The starting design is a nanobody set against an IDEAL domain-containing protein from Evansella.

Target: MSTFFMVSVPERFLLECLYYGNSKENAVRSFQEMRQGDLLEVMDQGKYIIGIGWYVMITINSKETVYISIQQLEKAIQEKKIYTLIELELEYCCLKYQIDQALDCKNKELFMKAAKEYKKFLSLKEKSSRAFSVT

Starting binder: QVQLQESGGGLVQPGGSLRLSCAASGSDSSAYPMGWYRQAPGKQREQVATILSMGLTFYADSVKGRFTISRDNAKNTVYLQMNSLKPEDTAVYYCNAADPSPPPGYDDSWGQGTQVTVSS

Predicted complex (target, then binder):
């Protein structure tokens, strides 16, 4: 079972990815640059690296499978750099409801605010669909 | 600094169940990934289960479908429900809180451990 996340921030950031190894001495790690719209599939598989910590298996944009530390994953979630696809869908539905409510109440200010946010989430959803199609 | 105290270990027959508890104090543990590790005599400490602050869980293959990790943030406590226990589950079980800010494995908080013995 896996969980899909999408990079939602416009700023680029680095993830230190583990490619090979099972100890501090033989681990092969490198940085990957993450950009808005990148898709991360987080698997329920991982490994513990002695002296370093616990790593989870991920796939970036349906290409290579690598590992990242659980700490990096938790930090990215807490800093709102990535959202689950479910979270993005829920925000889409919530904003659409707010738009409908603003129209029903003829509240132009609320409509304009909600429509602006709706456009941002629709763009993120389109990028996620494009990333999936390219793989 | 988070301080961790495990409980719930004991002796159980194969196929039995135990529920481990890990009470956290000293700091709010709800922002930390929390986990259970185990170490059998002569073996390296291995990951059993981990739960992120937002509730996403990970399990070792050897315990998938038998063990369930959960957390109660109001009680600042993490649980490990262990079902269908096997003799190979015999180990000291440790609770861990991993601070996502420092380098991985540095200054993680560990409990003292609780013994689980599965024997007829």
């Amino acid at each position: 079972m896996s969980t899909f996340f999408m990079v939602s921030v416009p700023e680029r950031f680095l993830l230190e990815c583990l490619y090979y190894g099972n100890s501090k001495e033989n681990a092969v790690r490198s940085f990957q640059e993450m950009r808005q719209g990148d898709l991360l599939e987080v698997m329920d598989q991982g490994k513990y690296i002695i002296g370093i910590g616990w790593y989870v298996m991920i796939t970036i944009n349906s290409k290579e499978t690598v590992y990242i530390s659980i700490q990096q994953l938790e930090k990215a979630i807490q800093e709102k750099k990535i959202y689950t696809l479910i979270e993005l869908e829920l925000e889409y539905c919530c904003l659409k409801y707010q738009i409908d409510q603003a129209l029903d109440c003829k509240n132009k200010e609320l409509f304009m605010k909600a429509a602006k946010e709706y456009k941002k989430f629709l763009s993120l959803k389109e990028k996620s669909s494009r990333a999936f199609s390219v793989t | 600094q988070v301080q961790l105290q495990e409980s719930g270990g004991g002796l159980v027959q194969p196929g039995g169940s135990l529920r481990l508890s890990c009470a956290a104090s000293g700091s709010d543990s709800s922002a930390y990934p929390m986990g259970w590790y185990r170490q059998a005599p002569g073996k390296q400490r291995e990951q059993v289960a981990t739960i992120l602050s937002m509730g996403l869980t990970f399990y070792a293959d050897s315990v998938k479908g038998r063990f369930t990790i959960s957390r109660d943030n109001a009680k600042n406590t993490v649980y490990l429900q262990m079902n269908s226990l096997k003799p190979e589950d015999t180990a000291v079980y440790y609770c861990n809180a991993a601070d996502p800010s420092p380098p991985p494995g540095y200054d993680d908080s560990w409990g003292q451990g609780t013994q689980v013995t599965v024997s007829s």

Numbering runs sequentially along each chain, not by an antibody scheme. The binder's CDR2 lies across a hydrophobic patch and the target helix bearing Ile70 and Glu74. CDR1 and CDR3 also meet that helix, while framework residues reach target Asp44, Tyr48 and Trp54. All structures and binding effects here are computed, not measured.

## Round 1

Problem: CDR3 Gly105 grazes target Ile52 and Gln71. Can we order Gly105Gln without losing binding?

Solution: Yes, predicted binding holds steady. Glutamine only brushes target Gln71, apparently adding little, although binder Ala98 now meets that residue. The starting design remains the working design.

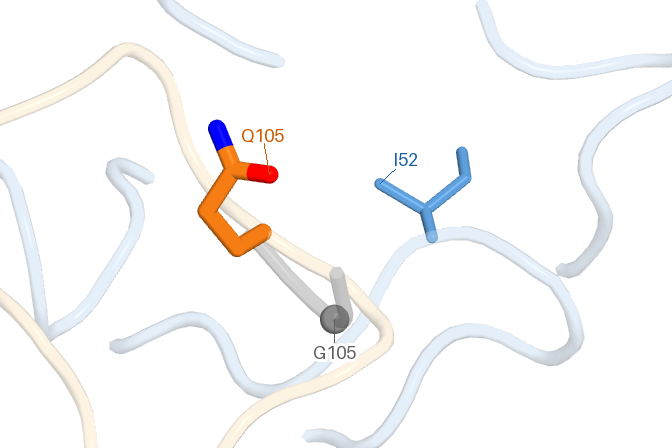
Gly105Gln beside target Ile52, with old side chains gray, new ones orange and target residues blue. Throughout, dashed lines are the polar contacts of just the one model drawn; some don't hold up in repeat predictions, and the text doesn't count them.

## Round 2

Problem: CDR3 Pro104 rests on target Gln71. Does Pro104Leu tend to improve or spoil binding?

Solution: Neither, in the model. Leucine makes no lasting contact, suggesting that proline's is dispensable. Pro104 stays.

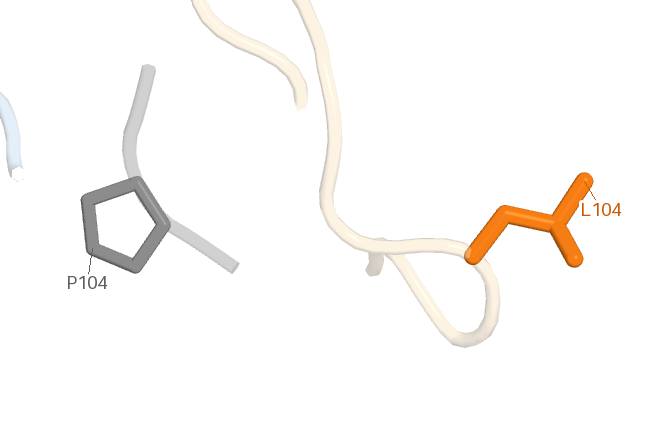
Pro104Leu, with the old binder laid onto the new pose.

## Round 3

Problem: CDR3 Pro100 lies against target Glu74. Say we engineer Pro100Arg: gain, loss or no real change?

Solution: A predicted loss, so Pro100 stays. Arginine might seem a natural partner for glutamate, but no reliable pose emerges. Proline's compact, rigid ring may matter more than charge.

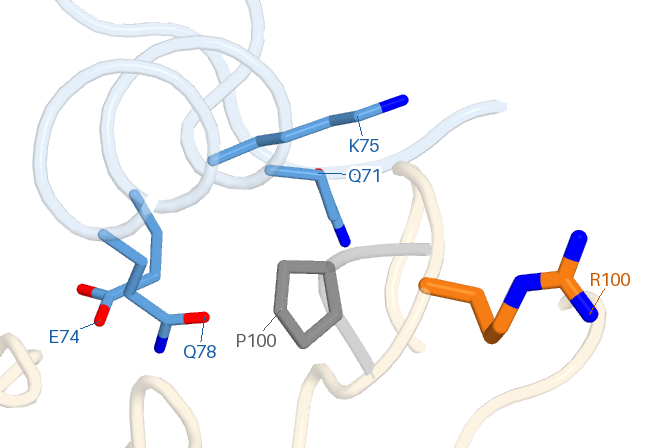
Pro100Arg laid onto the earlier pose, near target Gln71, Glu74, Lys75 and Gln78.

## Round 4

Problem: CDR2 Ser53 hydrogen-bonds to target Glu74 through both backbone and side chain. Can we safely order Ser53Asn?

Solution: No, predicted binding drops, and Ser53 stays. The pose becomes uncertain, perhaps because a longer amide cannot reproduce the hydroxyl's bonding geometry.

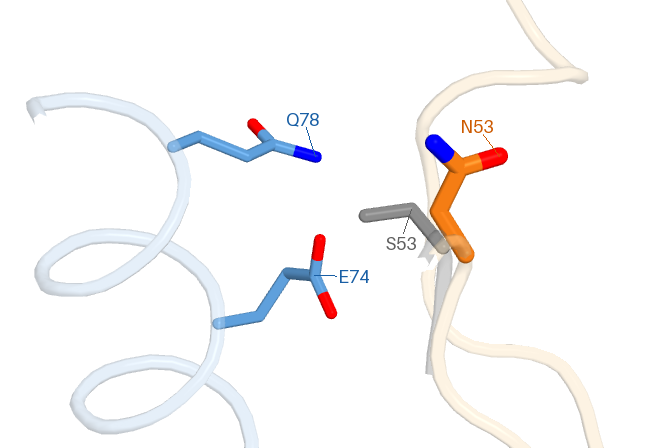
Ser53Asn near target Glu74 and Gln78.

## Round 5

Problem: CDR2 Leu56 contacts target Phe5. Does Leu56Phe help or harm binding?

Solution: It harms predicted binding badly, leaving no dependable pose. Both residues are hydrophobic, so the ring's size or shape is the likely trouble. Leu56 stays.

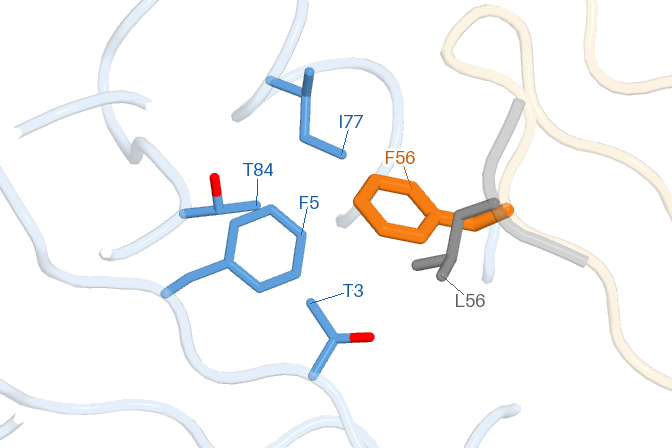
Leu56Phe near target Thr3, Phe5, Ile77 and Thr84.

## Round 6

Problem: CDR1 Pro33 leans on target Glu74, which binder Ser53 hydrogen-bonds. Say we combine Pro33Tyr and Ser53Ala: gain, loss or neither?

Solution: A large predicted loss, with an unresolved pose, so both are dropped. Tyrosine may crowd the helix and alanine lacks the hydroxyl, but their effects cannot be separated.

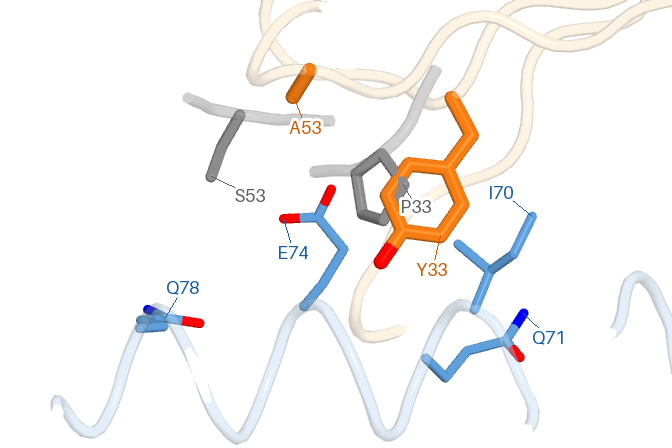
Pro33Tyr and Ser53Ala near target Ile70, Gln71, Glu74 and Gln78.

## Round 7

Problem: CDR2 Thr50 touches target Ile70. Can we order Thr50Tyr without losing binding?

Solution: Yes, predicted binding improves, and Tyr50 joins the working design. It reaches both target Trp54 and Ile70, probably covering more hydrophobic surface than threonine. Binder Ala98 also meets target Gln71.

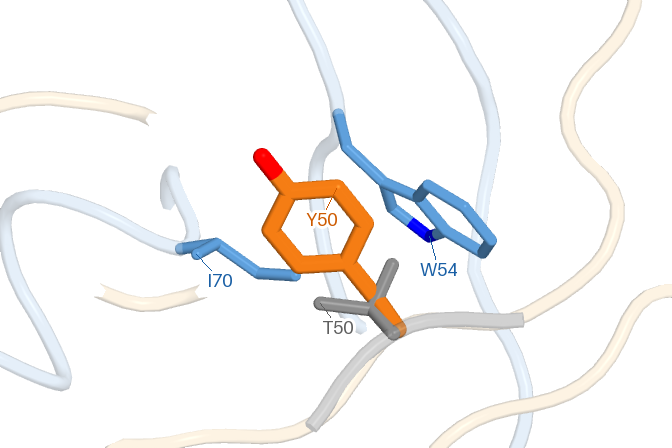
Thr50Tyr with target Trp54 and Ile70.

## Round 8

Problem: CDR2 Thr57 skims target Asp44. Does Thr57His improve or spoil binding?

Solution: It tends to spoil it in the model, so Thr57 stays. Histidine makes the same faint contact, which leaves the loss unexplained.

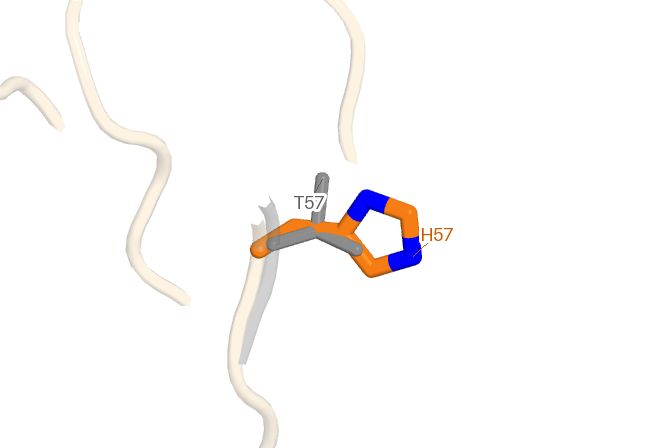
Thr57His, with no target residue close enough to draw.

## Round 9

Problem: In CDR1, the Ala31 backbone hydrogen-bonds to target Gln78, and Pro33 touches target Glu74. Say we engineer Ala31Gly with Pro33Ile: gain, loss or neither?

Solution: No real predicted change, and neither is kept. Glycine preserves the backbone bond, which needs no side chain. Isoleucine spans target Ile70, Gln71 and Glu74, but binder Ala98 leaves Gln71, possibly offsetting any benefit.

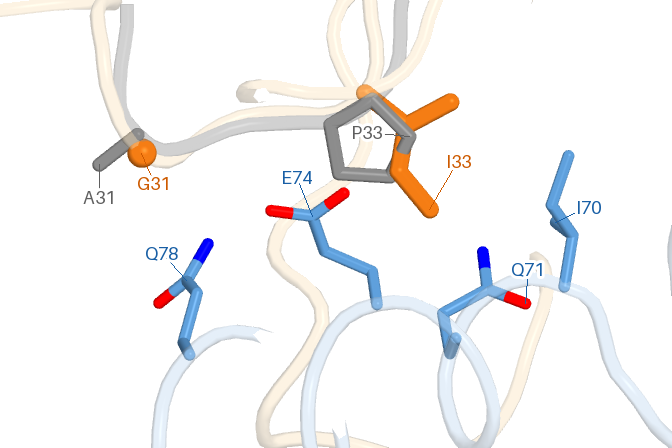
Ala31Gly and Pro33Ile with target Ile70, Gln71, Glu74 and Gln78.

## Round 10

Problem: CDR2 Phe58 nestles among target Val42, Asp44, Trp54, Val56 and Ile70, while CDR3 Ser101 has no stable contact. Can we safely order Phe58Trp with Ser101Asn?

Solution: Yes, binding is expected to improve, and both are carried forward. Tryptophan keeps most of those contacts, reaches target Leu73 and hydrogen-bonds to the target's Met43 backbone, using a ring NH that phenylalanine lacks. Asparagine touches and hydrogen-bonds to target Lys75. Either or both could be responsible.

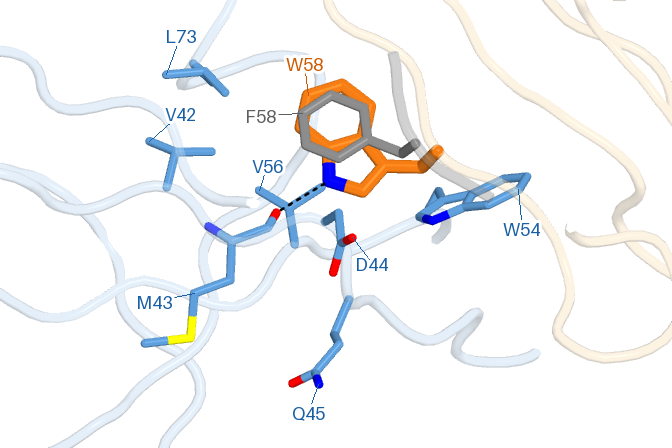
Phe58Trp among target Val42, Met43, Asp44, Trp54, Val56 and Leu73.

## Round 11

Problem: CDR3 Asp99 grazes target Gln71. Does Asp99Leu help or harm binding?

Solution: Predicted binding suffers greatly, so Asp99 stays. Leucine grazes the same residue, but neighboring Pro100 loses target Glu74 and Lys75. Aspartate may hold the loop in shape.

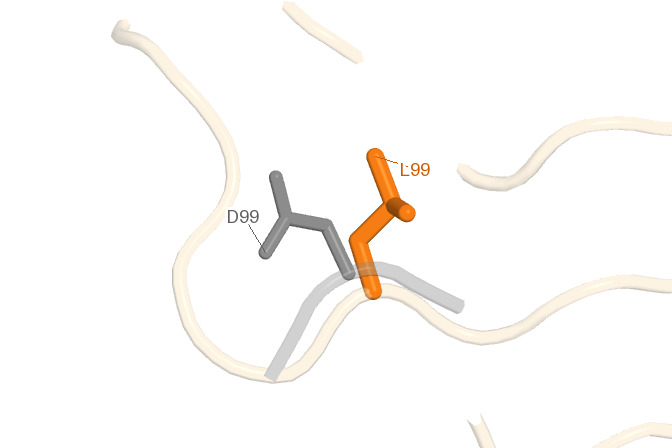
Asp99Leu, with no target residue within drawing range.

## Round 12

Problem: Binder Pro33 now touches target Ile70 and Glu74. Say we engineer Pro33Ile alone: gain, loss or neither?

Solution: No real computed change, so Pro33 stays. Isoleucine adds target Gln71, but binder Tyr37, Leu56 and Trp58 lose target Tyr48, Thr3 and Ile70, respectively. These shifts may cancel out.

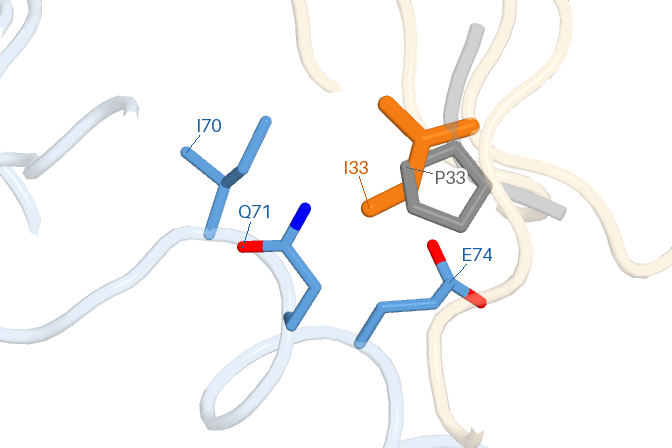
Pro33Ile with target Ile70, Gln71 and Glu74.

## Round 13

Problem: CDR3 Asp108 brushes target Gln71. Can we order Asp108Glu without losing binding?

Solution: Yes, predicted binding holds, but Asp108 stays. The longer acid skims target Tyr48, Ile52, Gly53 and Gln71, probably too lightly to matter. Binder Leu52 also picks up target Ile70.

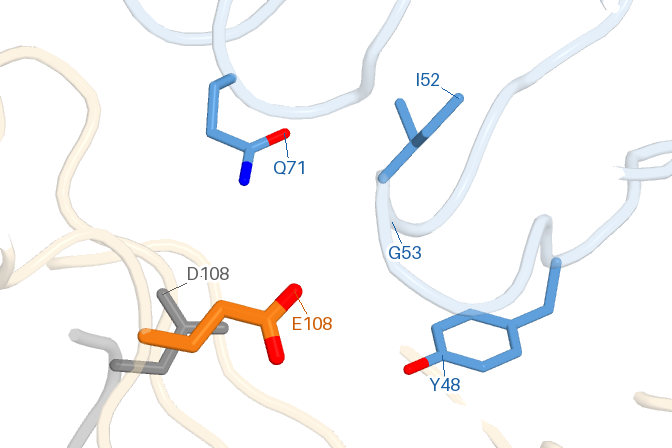
Asp108Glu near target Tyr48, Ile52, Gly53 and Gln71.

## Round 14

Problem: CDR2 Met54 rests on target Ile77, and CDR3 Asn101 hydrogen-bonds to target Lys75. Do Met54Asp and Asn101Thr together improve or spoil binding?

Solution: They spoil predicted binding severely, no trustworthy pose remains, and both are dropped. Aspartate would bring charge to a hydrophobic spot near acidic target Glu74, and threonine might miss the lysine. Neither is tested alone.

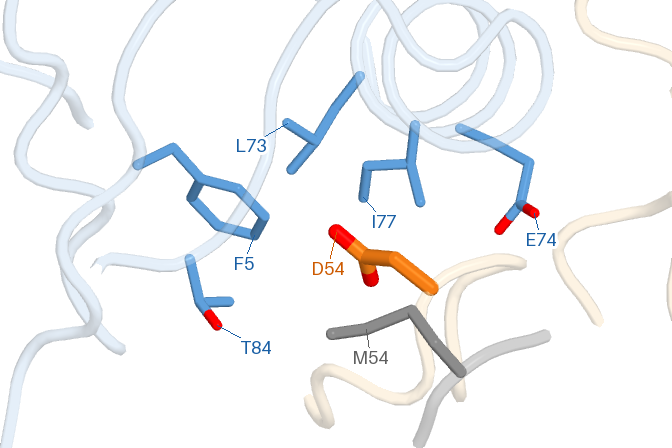
Met54Asp laid onto the earlier pose, near target Phe5, Leu73, Glu74 and Ile77.

## Round 15

Problem: Binder Ala31 hydrogen-bonds to target Gln78, and binder Ser53 to target Glu74. Say we combine Ala31Tyr and Ser53Lys: gain, loss or neither?

Solution: A predicted loss, so neither is kept. Both backbone bonds survive, and tyrosine leans on Gln78, but lysine makes no side-chain bond to Glu74. Target Ile70 exchanges contact with binder Pro33 for Leu52. The missing hydroxyl is a plausible cause, though tyrosine may contribute.

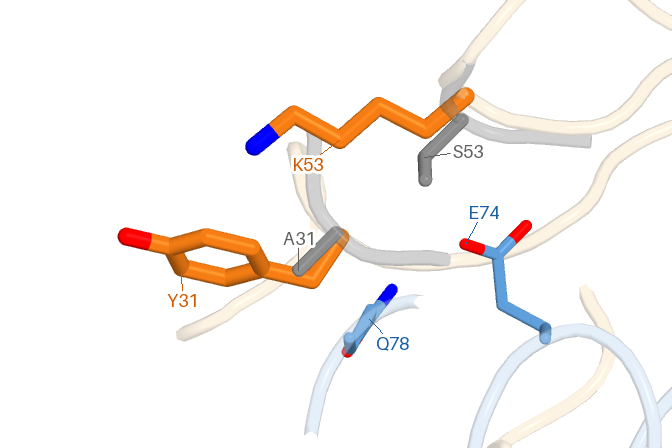
Ala31Tyr and Ser53Lys with target Glu74 and Gln78.

## Round 16

Problem: Binder Tyr50 lies against target Trp54 and Ile70. Can we safely order Tyr50Val?

Solution: Yes, predicted binding improves, and Val50 enters the working design. It keeps both partners, while binder Ala98 leaves target Gln71. Contacts alone do not explain the gain; a compact hydrophobic side chain may simply fit better.

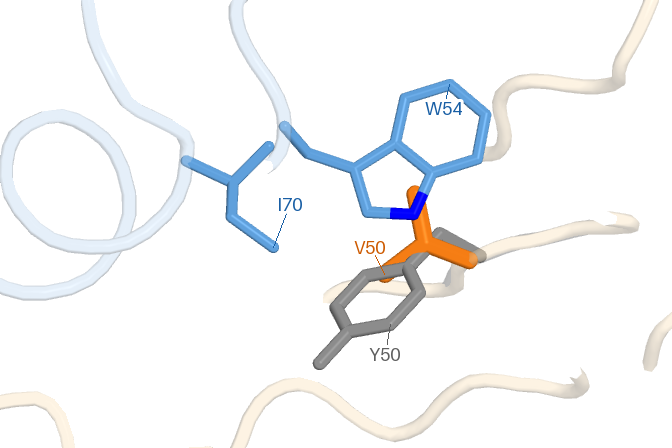
Tyr50Val with target Trp54 and Ile70.

## Round 17

Problem: Binder Val50 touches target Trp54 and Ile70. Does Val50Gly help or harm binding?

Solution: Predicted binding falls sharply, so Val50 stays. Glycine loses both partners, probably leaving a cavity. Binder Trp58 loses target Val42 and its Met43 bond, and binder Gln47 loses target Tyr48. New contacts from binder Leu56 to target Val42, and binder Tyr59 and Lys64 to target Asp44, do not compensate.

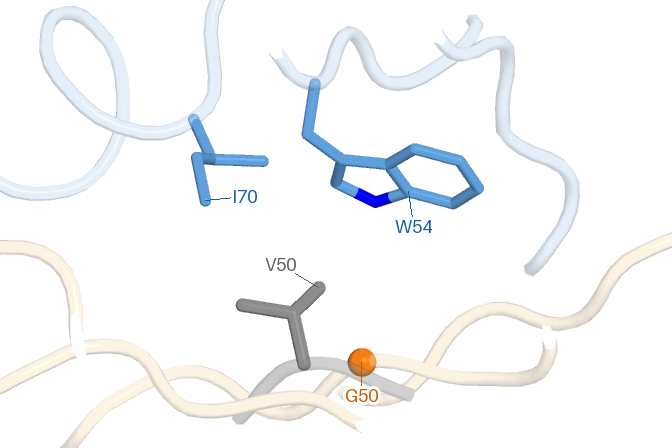
Val50Gly near target Trp54 and Ile70.

## Round 18

Problem: Binder Pro33 still touches target Ile70 and Glu74. Say we engineer Pro33Ile alongside Val50: gain, loss or neither?

Solution: A predicted gain, and Ile33 is kept. It again adds target Gln71, this time without losses elsewhere, and binder Lys64 forms a salt bridge with target Asp44. Only position 50 differs from round 12, so valine may let isoleucine settle where tyrosine does not.

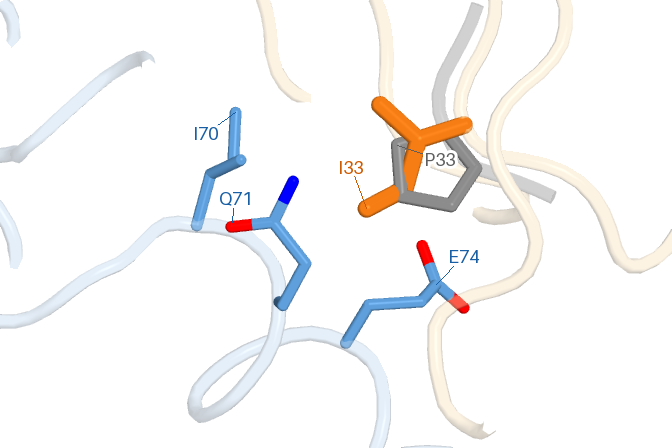
Pro33Ile beside target Ile70, Gln71 and Glu74.

## The resulting design

The best design carries Pro33Ile, Thr50Val, Phe58Trp and Ser101Asn. It is predicted to bind far better than the start, with a confidently modelled interface.

Final binder: QVQLQESGGGLVQPGGSLRLSCAASGSDSSAYIMGWYRQAPGKQREQVAVILSMGLTWYADSVKGRFTISRDNAKNTVYLQMNSLKPEDTAVYYCNAADPNPPPGYDDSWGQGTQVTVSS

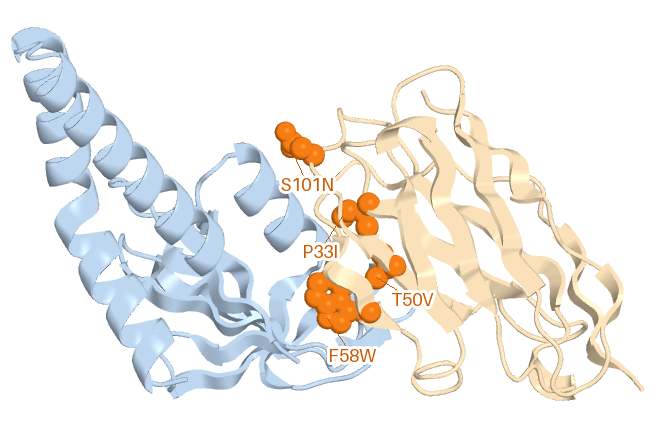
The final complex, with target pale blue, binder pale orange and mutated side chains as orange spheres.

The predictions favor a hydrophobic core built on CDR2: compact Val50 against target Trp54 and Ile70, Leu52 on the helix, Met54 and Leu56 by target Phe5, and Trp58 in the patch beside target Met43. Ile33 extends this packing, but helps only alongside Val50.

Around the core, they favor Ser53's small hydroxyl and Pro100's ring at target Glu74, with Asp99 apparently supporting CDR3. Framework Lys64 pairs with target Asp44, and Asn101 meets target Lys75, although its benefit is never separated from Trp58's. The substitutions tried at binder positions 104, 105 and 108 make little difference.

The predictions argue against emptying position 50, putting a ring at 56, and replacing Ser53, Thr57, Asp99 or Pro100 with the residues tried. Tyrosine at 33 and aspartate at 54 are also suspect, though each appears only with a second mutation.